Fitting a nanobody to a DUF4783 domain

How can a binder's loops cover a surface that is both oily and charged? The target, a DUF4783 domain-containing protein from unclassified Bacteroidota, presents strands where aromatic and aliphatic side chains lie among acids and bases. Burying the first kind risks stripping water from the second without supplying a partner. All structures and binding effects here are computed, not measured.

Target: MGFTQTQTIPPVIINALKVGNAAELAKNFNTEVELVILETEEVYSKAQSEIILKDFFAKNKPNDFKILHQGGKEDSKYGIGNLSTSNNVFRVYFLLKMKNEKLLIHQLRIEDNDE

Starting nanobody: EVQLQASGGGLVQAGGSLRLSCAASGRISRTYGMAWFRQAPGKEREFVTAIRLLDGSTSYTDSVKGRFTISRDNAKNTVYLEMNSLKPEDTAVYYCATSPLFLSDIGDDPNLYDYWGQGTQVTVSS

Co-folded model of the target and the binder:
Amino acid sequence: MGFTQTQTIPPVIINALKVGNAAELAKNFNTEVELVILETEEVYSKAQSEIILKDFFAKNKPNDFKILHQGGKEDSKYGIGNLSTSNNVFRVYFLLKMKNEKLLIHQLRIEDNDE
Amino acid sequence: EVQLQASGGGLVQAGGSLRLSCAASGRISRTYGMAWFRQAPGKEREFVTAIRLLDGSTSYTDSVKGRFTISRDNAKNTVYLEMNSLKPEDTAVYYCATSPLFLSDIGDDPNLYDYWGQGTQVTVSS
């Protein structure tokens, strides 16, 4: 019997964002991810997305991530939060979809919190 | 920052038609979803319909299927709501909203949407 309860946003995703661990975050990616980092938007493979995120986190080292909103349905979850770094606070949006009984990241968006 | 301007509301008799517009300005991308919500007096805001700007995929609440059609004009960053066979229960302030996130099965959660227009009144008389 697995350690399974009503599906929520997996804590591993929240912690990976909080500490800027691109490799750990990428373990939760779908095979392809719609990735929007600031003004760059494209569909990338899991491996490409990890590389892009590693670069982003190296340039913007996170020290905290706080969920502002979350919701969705059994097979589809979303999260919206603020990623605090030494320089800036970024708005992070992510969509999770159920695939083979696991919630995987299908879209991840990081935008300037200038609005 | 995204600014949304909804227009096209008015007074119409039951069975009539209206076309609402929602024009977006500011920083918006093709991956955004745009949605219409409505709020009748004394009721909570409810989801009506949404469209993804990139591919035009849509979702509708059951009570408007077959009567309402959402469409987009990406050249103008505008979405439209064609409302046909209007009923008195369609009376509400109609709000457009947008979000950087869109999947059709979660588009009915108002907390998904970061940016909201002012709304336009639709009144359907019996």

Numbering is sequential along each chain. Swaps are always in the binder, and the residues they touch are the target's. Each variant is compared with the parent sequence, the best design so far.

Variant 1. Problem: CDR3's Leu101 rests against the target's Tyr93, Phe94 and Gln107, while Tyr115 has no steady contact. What happens to binding with arginine in place of Leu101 and valine in place of Tyr115? Solution: It probably deteriorates. No reliable pose emerges. A charge may suit this largely aromatic patch poorly, though either swap could be responsible.

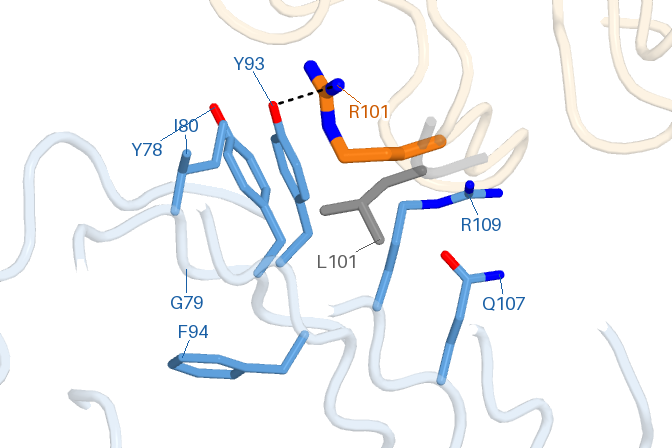
Arginine in place of Leu101 near the target's Tyr93, Phe94 and Gln107, with the old side chain gray, the new orange and target residues blue. Only one of the repeated predictions is pictured each time, with dashes for its possible hydrogen bonds; the text counts only contacts that most of the models share.

Variant 2. Problem: CDR3's Leu112 leans on the target's Tyr78. What affinity change is expected from valine in place of Leu112, together with arginine in place of Leu101? Solution: A large predicted decrease. The binder's placement is again uncertain, and disturbing both leucines may remove much of its nonpolar grip.

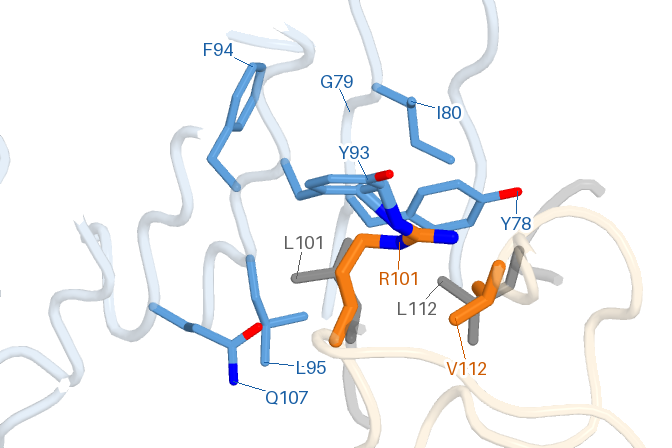
Arginine at 101 and valine at 112, with the target's Tyr78, Tyr93 and Phe94.

Variant 3. Problem: CDR1's Ser29 hydrogen-bonds to the target's Glu41. In CDR3, Pro100 lies against Tyr93 and Arg109, and Asp114 bonds to Arg91 and Tyr93. Is binding worse with asparagine in place of Ser29, isoleucine in place of Pro100 and histidine in place of Asp114? Solution: Yes, it is predicted to be worse. Without a dependable pose, the cause among these swaps stays open.

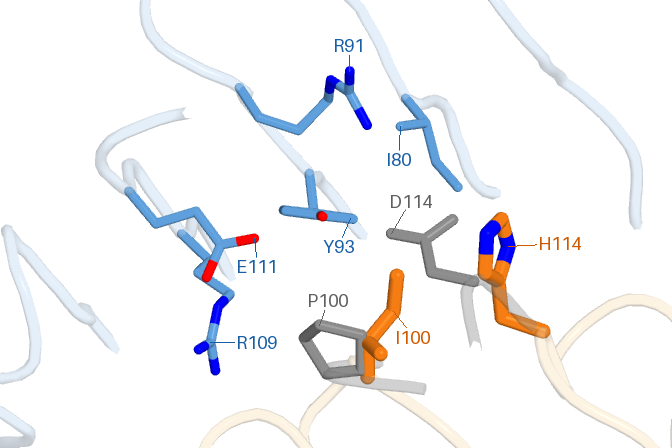
Isoleucine at 100 and histidine at 114, near the target's Arg91, Tyr93 and Arg109.

Variant 4. Problem: CDR1's Thr31 touches the target's Glu41 and Arg109, CDR2's Arg52 pairs with Glu34, and CDR3's Ile106 meets Gly72 and Tyr78. What happens with serine in place of both Thr31 and Arg52, and valine in place of Ile106? Solution: Binding probably stays level. Ser31 hydrogen-bonds to Glu34, Glu41 and Arg109, and Val106 adds contact with Ser76. These gains may offset losing the Arg52 salt bridge and the binder's Tyr32 bond to Glu111. The parent stays.

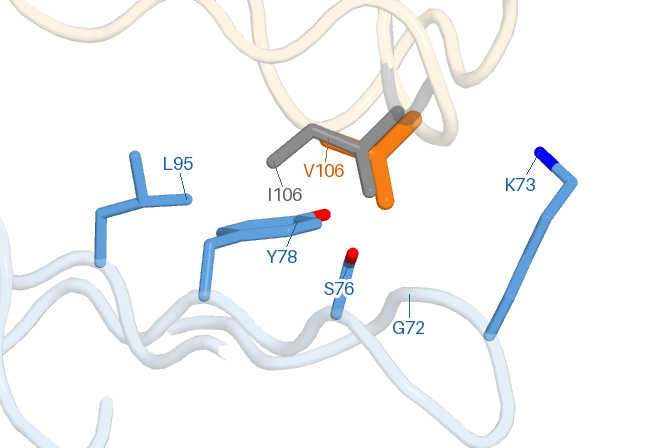
Valine in place of Ile106, beside the target's Gly72, Ser76 and Tyr78.

Variant 5. Problem: CDR3's Asp105 hydrogen-bonds to the target's Lys73 and Ser76, and Asp108 forms a salt bridge with Lys73. What affinity change is expected from leucine in place of Asp105, tyrosine in place of Asp108 and aspartate in place of Tyr115? Solution: A predicted decrease. No convincing pose is found, perhaps partly because Lys73 loses its acidic neighbors.

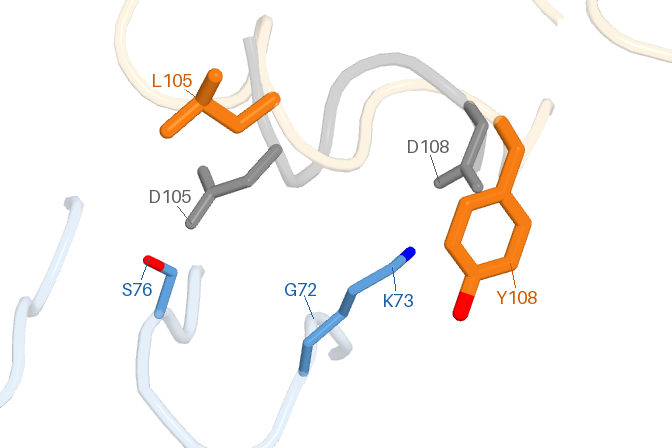
Leucine at 105 and tyrosine at 108, laid onto the parent's pose near the target's Lys73 and Ser76.

Variant 6. Problem: Pro100 also hydrogen-bonds through its backbone to the target's Arg109. Is binding worse with serine in place of both Pro100 and the noncontacting Tyr115? Solution: Yes, far worse in the prediction. The pose is unresolved. Proline may stiffen CDR3 usefully, and Tyr115 may support the loop internally.

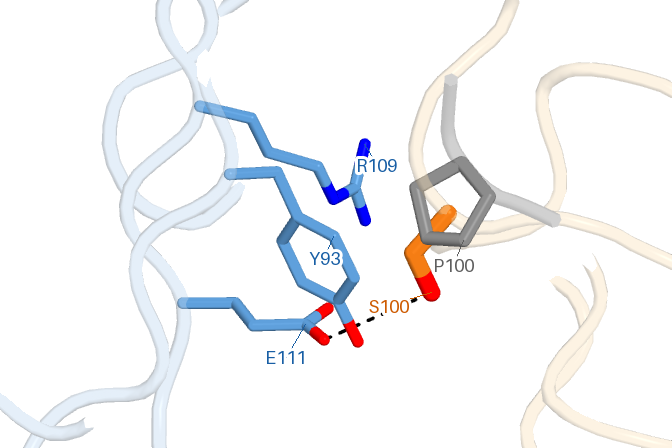
Serine in place of Pro100, near the target's Tyr93 and Arg109.

Variant 7. Problem: Ser29 and Asp108 engage the target's Glu41 and Lys73, while CDR3's Phe102 has no stable partner. What happens with glutamine in place of Ser29, leucine in place of Phe102 and glycine in place of Asp108? Solution: Binding probably deteriorates. The complex cannot be placed reliably. Removing the charge that faces Lys73 is again a possible cause.

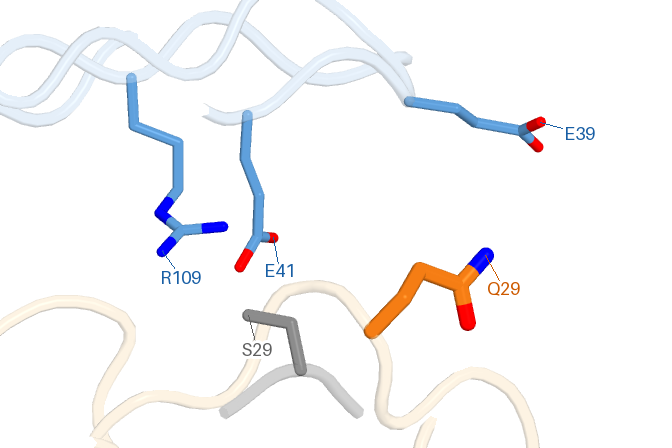
Glutamine in place of Ser29, laid onto the parent's pose near the target's Glu39 and Glu41.

Variant 8. Problem: Leu112 covers the target's Tyr78, and Asp114 bonds to Arg91 and Tyr93. What affinity change is expected from tyrosine in place of Leu112 and threonine in place of Asp114? Solution: None to speak of is predicted, so the parent stays. The pose shifts. Tyr112 lies against Gly72 and Tyr78 and bonds to Ser76's backbone, while Thr114 only grazes Ile80 and Tyr93. The binder's Asp105 trades Lys73 and Ser76 for Lys97. Gains and losses seem to cancel.

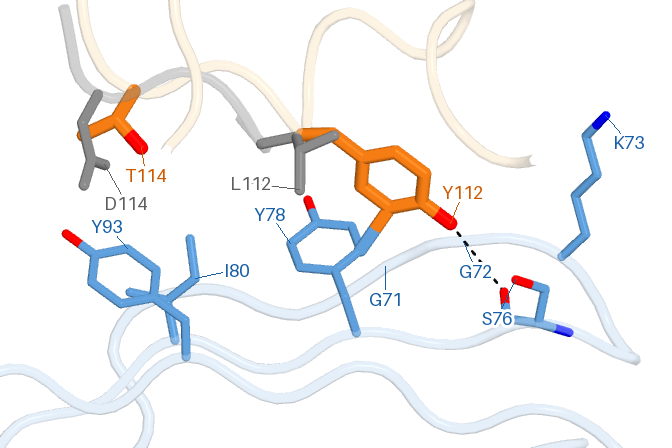
Tyrosine at 112 and threonine at 114, with the target's Ser76, Tyr78, Ile80 and Tyr93.

Variant 9. Problem: CDR3's Leu103 rests on the target's Leu95 and Lys97, and Asp114 pairs with Arg91. Is binding worse with methionine in place of Leu103 and glutamate in place of Asp114? Solution: No, it is predicted to be better, and this becomes the parent sequence. Both residues keep their predecessors' partners. Longer side chains may reach them more comfortably, but the contacts do not explain the gain.

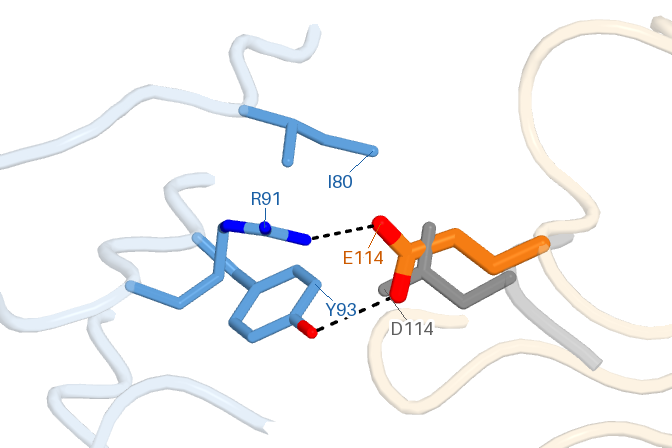
Glutamate in place of Asp114, with the target's Ile80, Arg91 and Tyr93.

Variant 10. Problem: CDR1's Arg30 pairs with the target's Glu41, Thr31 bonds to Arg109, and Met103 touches Leu95 and Lys97. What happens with isoleucine in place of Arg30, serine in place of Thr31 and aspartate in place of Met103? Solution: Binding probably improves, and these swaps carry forward. Ile30 has no steady partner and Ser31 keeps the Arg109 bond. Asp103 still touches Leu95 and adds a salt bridge to Lys97, which may outweigh the one lost at Glu41.

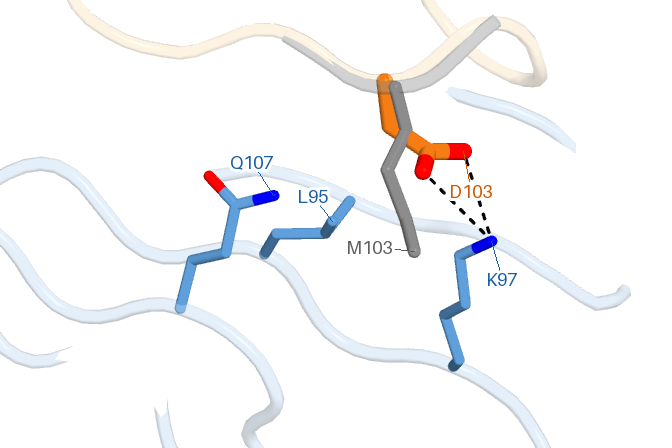
Aspartate in place of Met103, beside the target's Leu95 and Lys97.

Variant 11. Problem: Leu101 now touches the target's Tyr78, Tyr93, Phe94 and Gln107, and Leu112 also holds Tyr78. What affinity change is expected from tyrosine in place of Leu101 and asparagine in place of Leu112? Solution: A large predicted decrease. No trustworthy pose results. Tyrosine may crowd the patch, while asparagine offers Tyr78 less nonpolar surface.

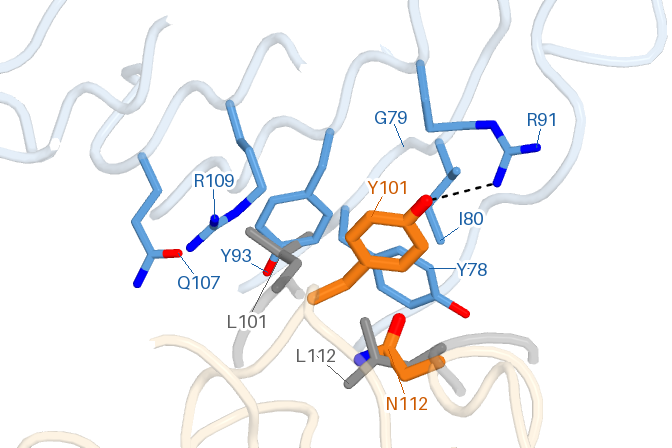
Tyrosine at 101 and asparagine at 112, near the target's Tyr78 and Tyr93.

Variant 12. Problem: CDR3's Ser104 and Gly107 make no lasting target contact. Is binding worse with threonine in place of Ser104 and valine in place of Gly107? Solution: No, it is modelled as better, giving a new parent sequence. Neither residue gains a steady partner. Elsewhere, Tyr32 bonds to the target's Glu111 and Glu114 reaches Ile80, while Pro100 loses its backbone bond to Arg109. Branched side chains may restrain the loop, but contacts alone leave the reason unclear.

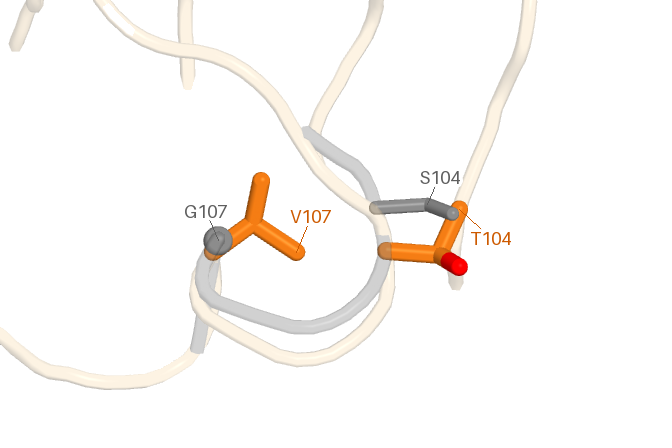
Threonine at 104 and valine at 107, with no target residue close enough to draw.

Variant 13. Problem: CDR1's Tyr32 lies on the target's Arg109 and bonds to Glu111, Pro100 meets Tyr93 and Arg109, and CDR3's Asp109 bonds to Tyr78. What happens with phenylalanine in place of Tyr32, alanine in place of Pro100 and glycine in place of Asp109? Solution: Binding probably deteriorates. Ala100 keeps proline's partners, but Phe32 only brushes its own and Gly109 lets go of Tyr78. Lost hydrogen bonds and a looser loop could both contribute.

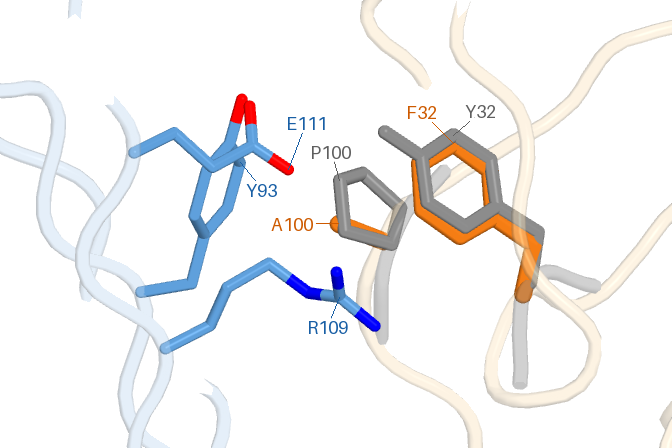
Alanine at 100 and phenylalanine at 32, with the target's Tyr93, Arg109 and Glu111.

Variant 14. Problem: Pro100 and Leu101 together cover the target's Tyr93, with Leu101 extending to Tyr78 and Phe94. What affinity change is expected from threonine in place of Pro100 and serine in place of Leu101? Solution: A large predicted decrease. Thr100 touches Tyr93 and bonds through its backbone to Arg109, but Ser101 only skims Tyr93 and Gln107. Serine is probably too small and polar for this patch.

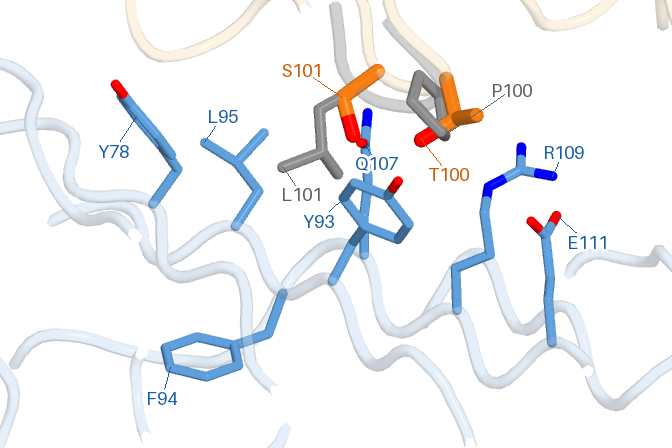
Serine at 101 and threonine at 100, with the target's Tyr78, Tyr93, Phe94 and Arg109.

Variant 15. Problem: Ser31 bonds to the target's Glu41 and Arg109, Phe102's backbone bonds to Gln107, and Leu112 holds Tyr78. Is binding worse with valine in place of Ser31, tyrosine in place of Phe102 and asparagine in place of Leu112? Solution: Yes, it is predicted to be far worse. Tyr102 and Asn112 keep their partners, but Val31 has none, and the binder's Ser29 moves from Glu41 to Glu39. The missing hydroxyl at 31 is a plausible cause, though Asn112 also appears in variant 11.

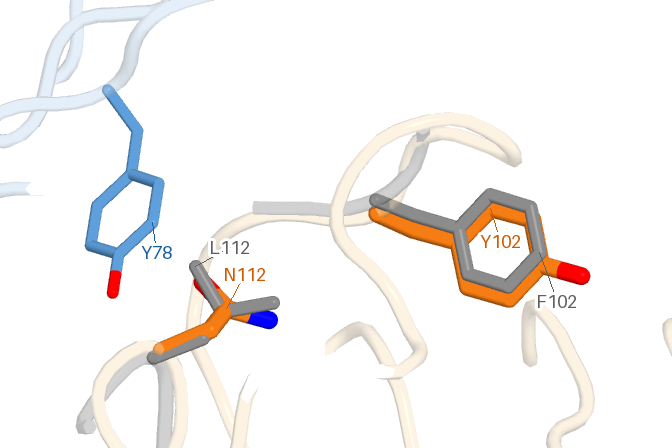
Asparagine at 112 and tyrosine at 102, with the target's Tyr78.

The best design overall is variant 12, predicted to bind far better than the start. It carries Ile30, Ser31, Asp103, Thr104, Val107 and Glu114.

Final nanobody: EVQLQASGGGLVQAGGSLRLSCAASGRISISYGMAWFRQAPGKEREFVTAIRLLDGSTSYTDSVKGRFTISRDNAKNTVYLEMNSLKPEDTAVYYCATSPLFDTDIVDDPNLYEYWGQGTQVTVSS

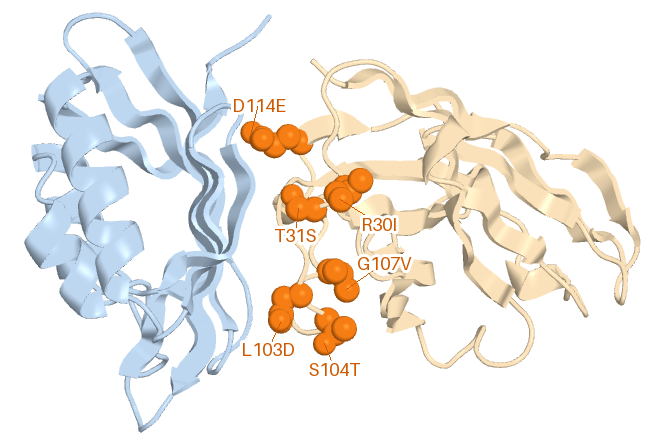
The final complex, with the target pale blue, the binder pale orange and changed side chains as orange spheres.

What does this target want? Since swaps always come in groups, preferences at single positions are inferred. The predictions favor a nonpolar CDR3 center, with Pro100, Leu101, Ile106 and a bulky residue at 112 covering the target's Tyr78, Tyr93, Phe94 and Leu95. Around it they favor acids: binder positions 103 and 105 for the target's Lys97, 108 for Lys73, 109 for Tyr78 and 114 for Arg91. In CDR1, hydroxyls at 29, 31 and 32 suit the target's Glu41, Arg109 and Glu111. Branched residues at 104 and 107 appear to help indirectly. The predictions argue against replacing Pro100 or Leu101, putting valine or asparagine at 112, and removing the CDR1 hydroxyls or the acids near Lys73.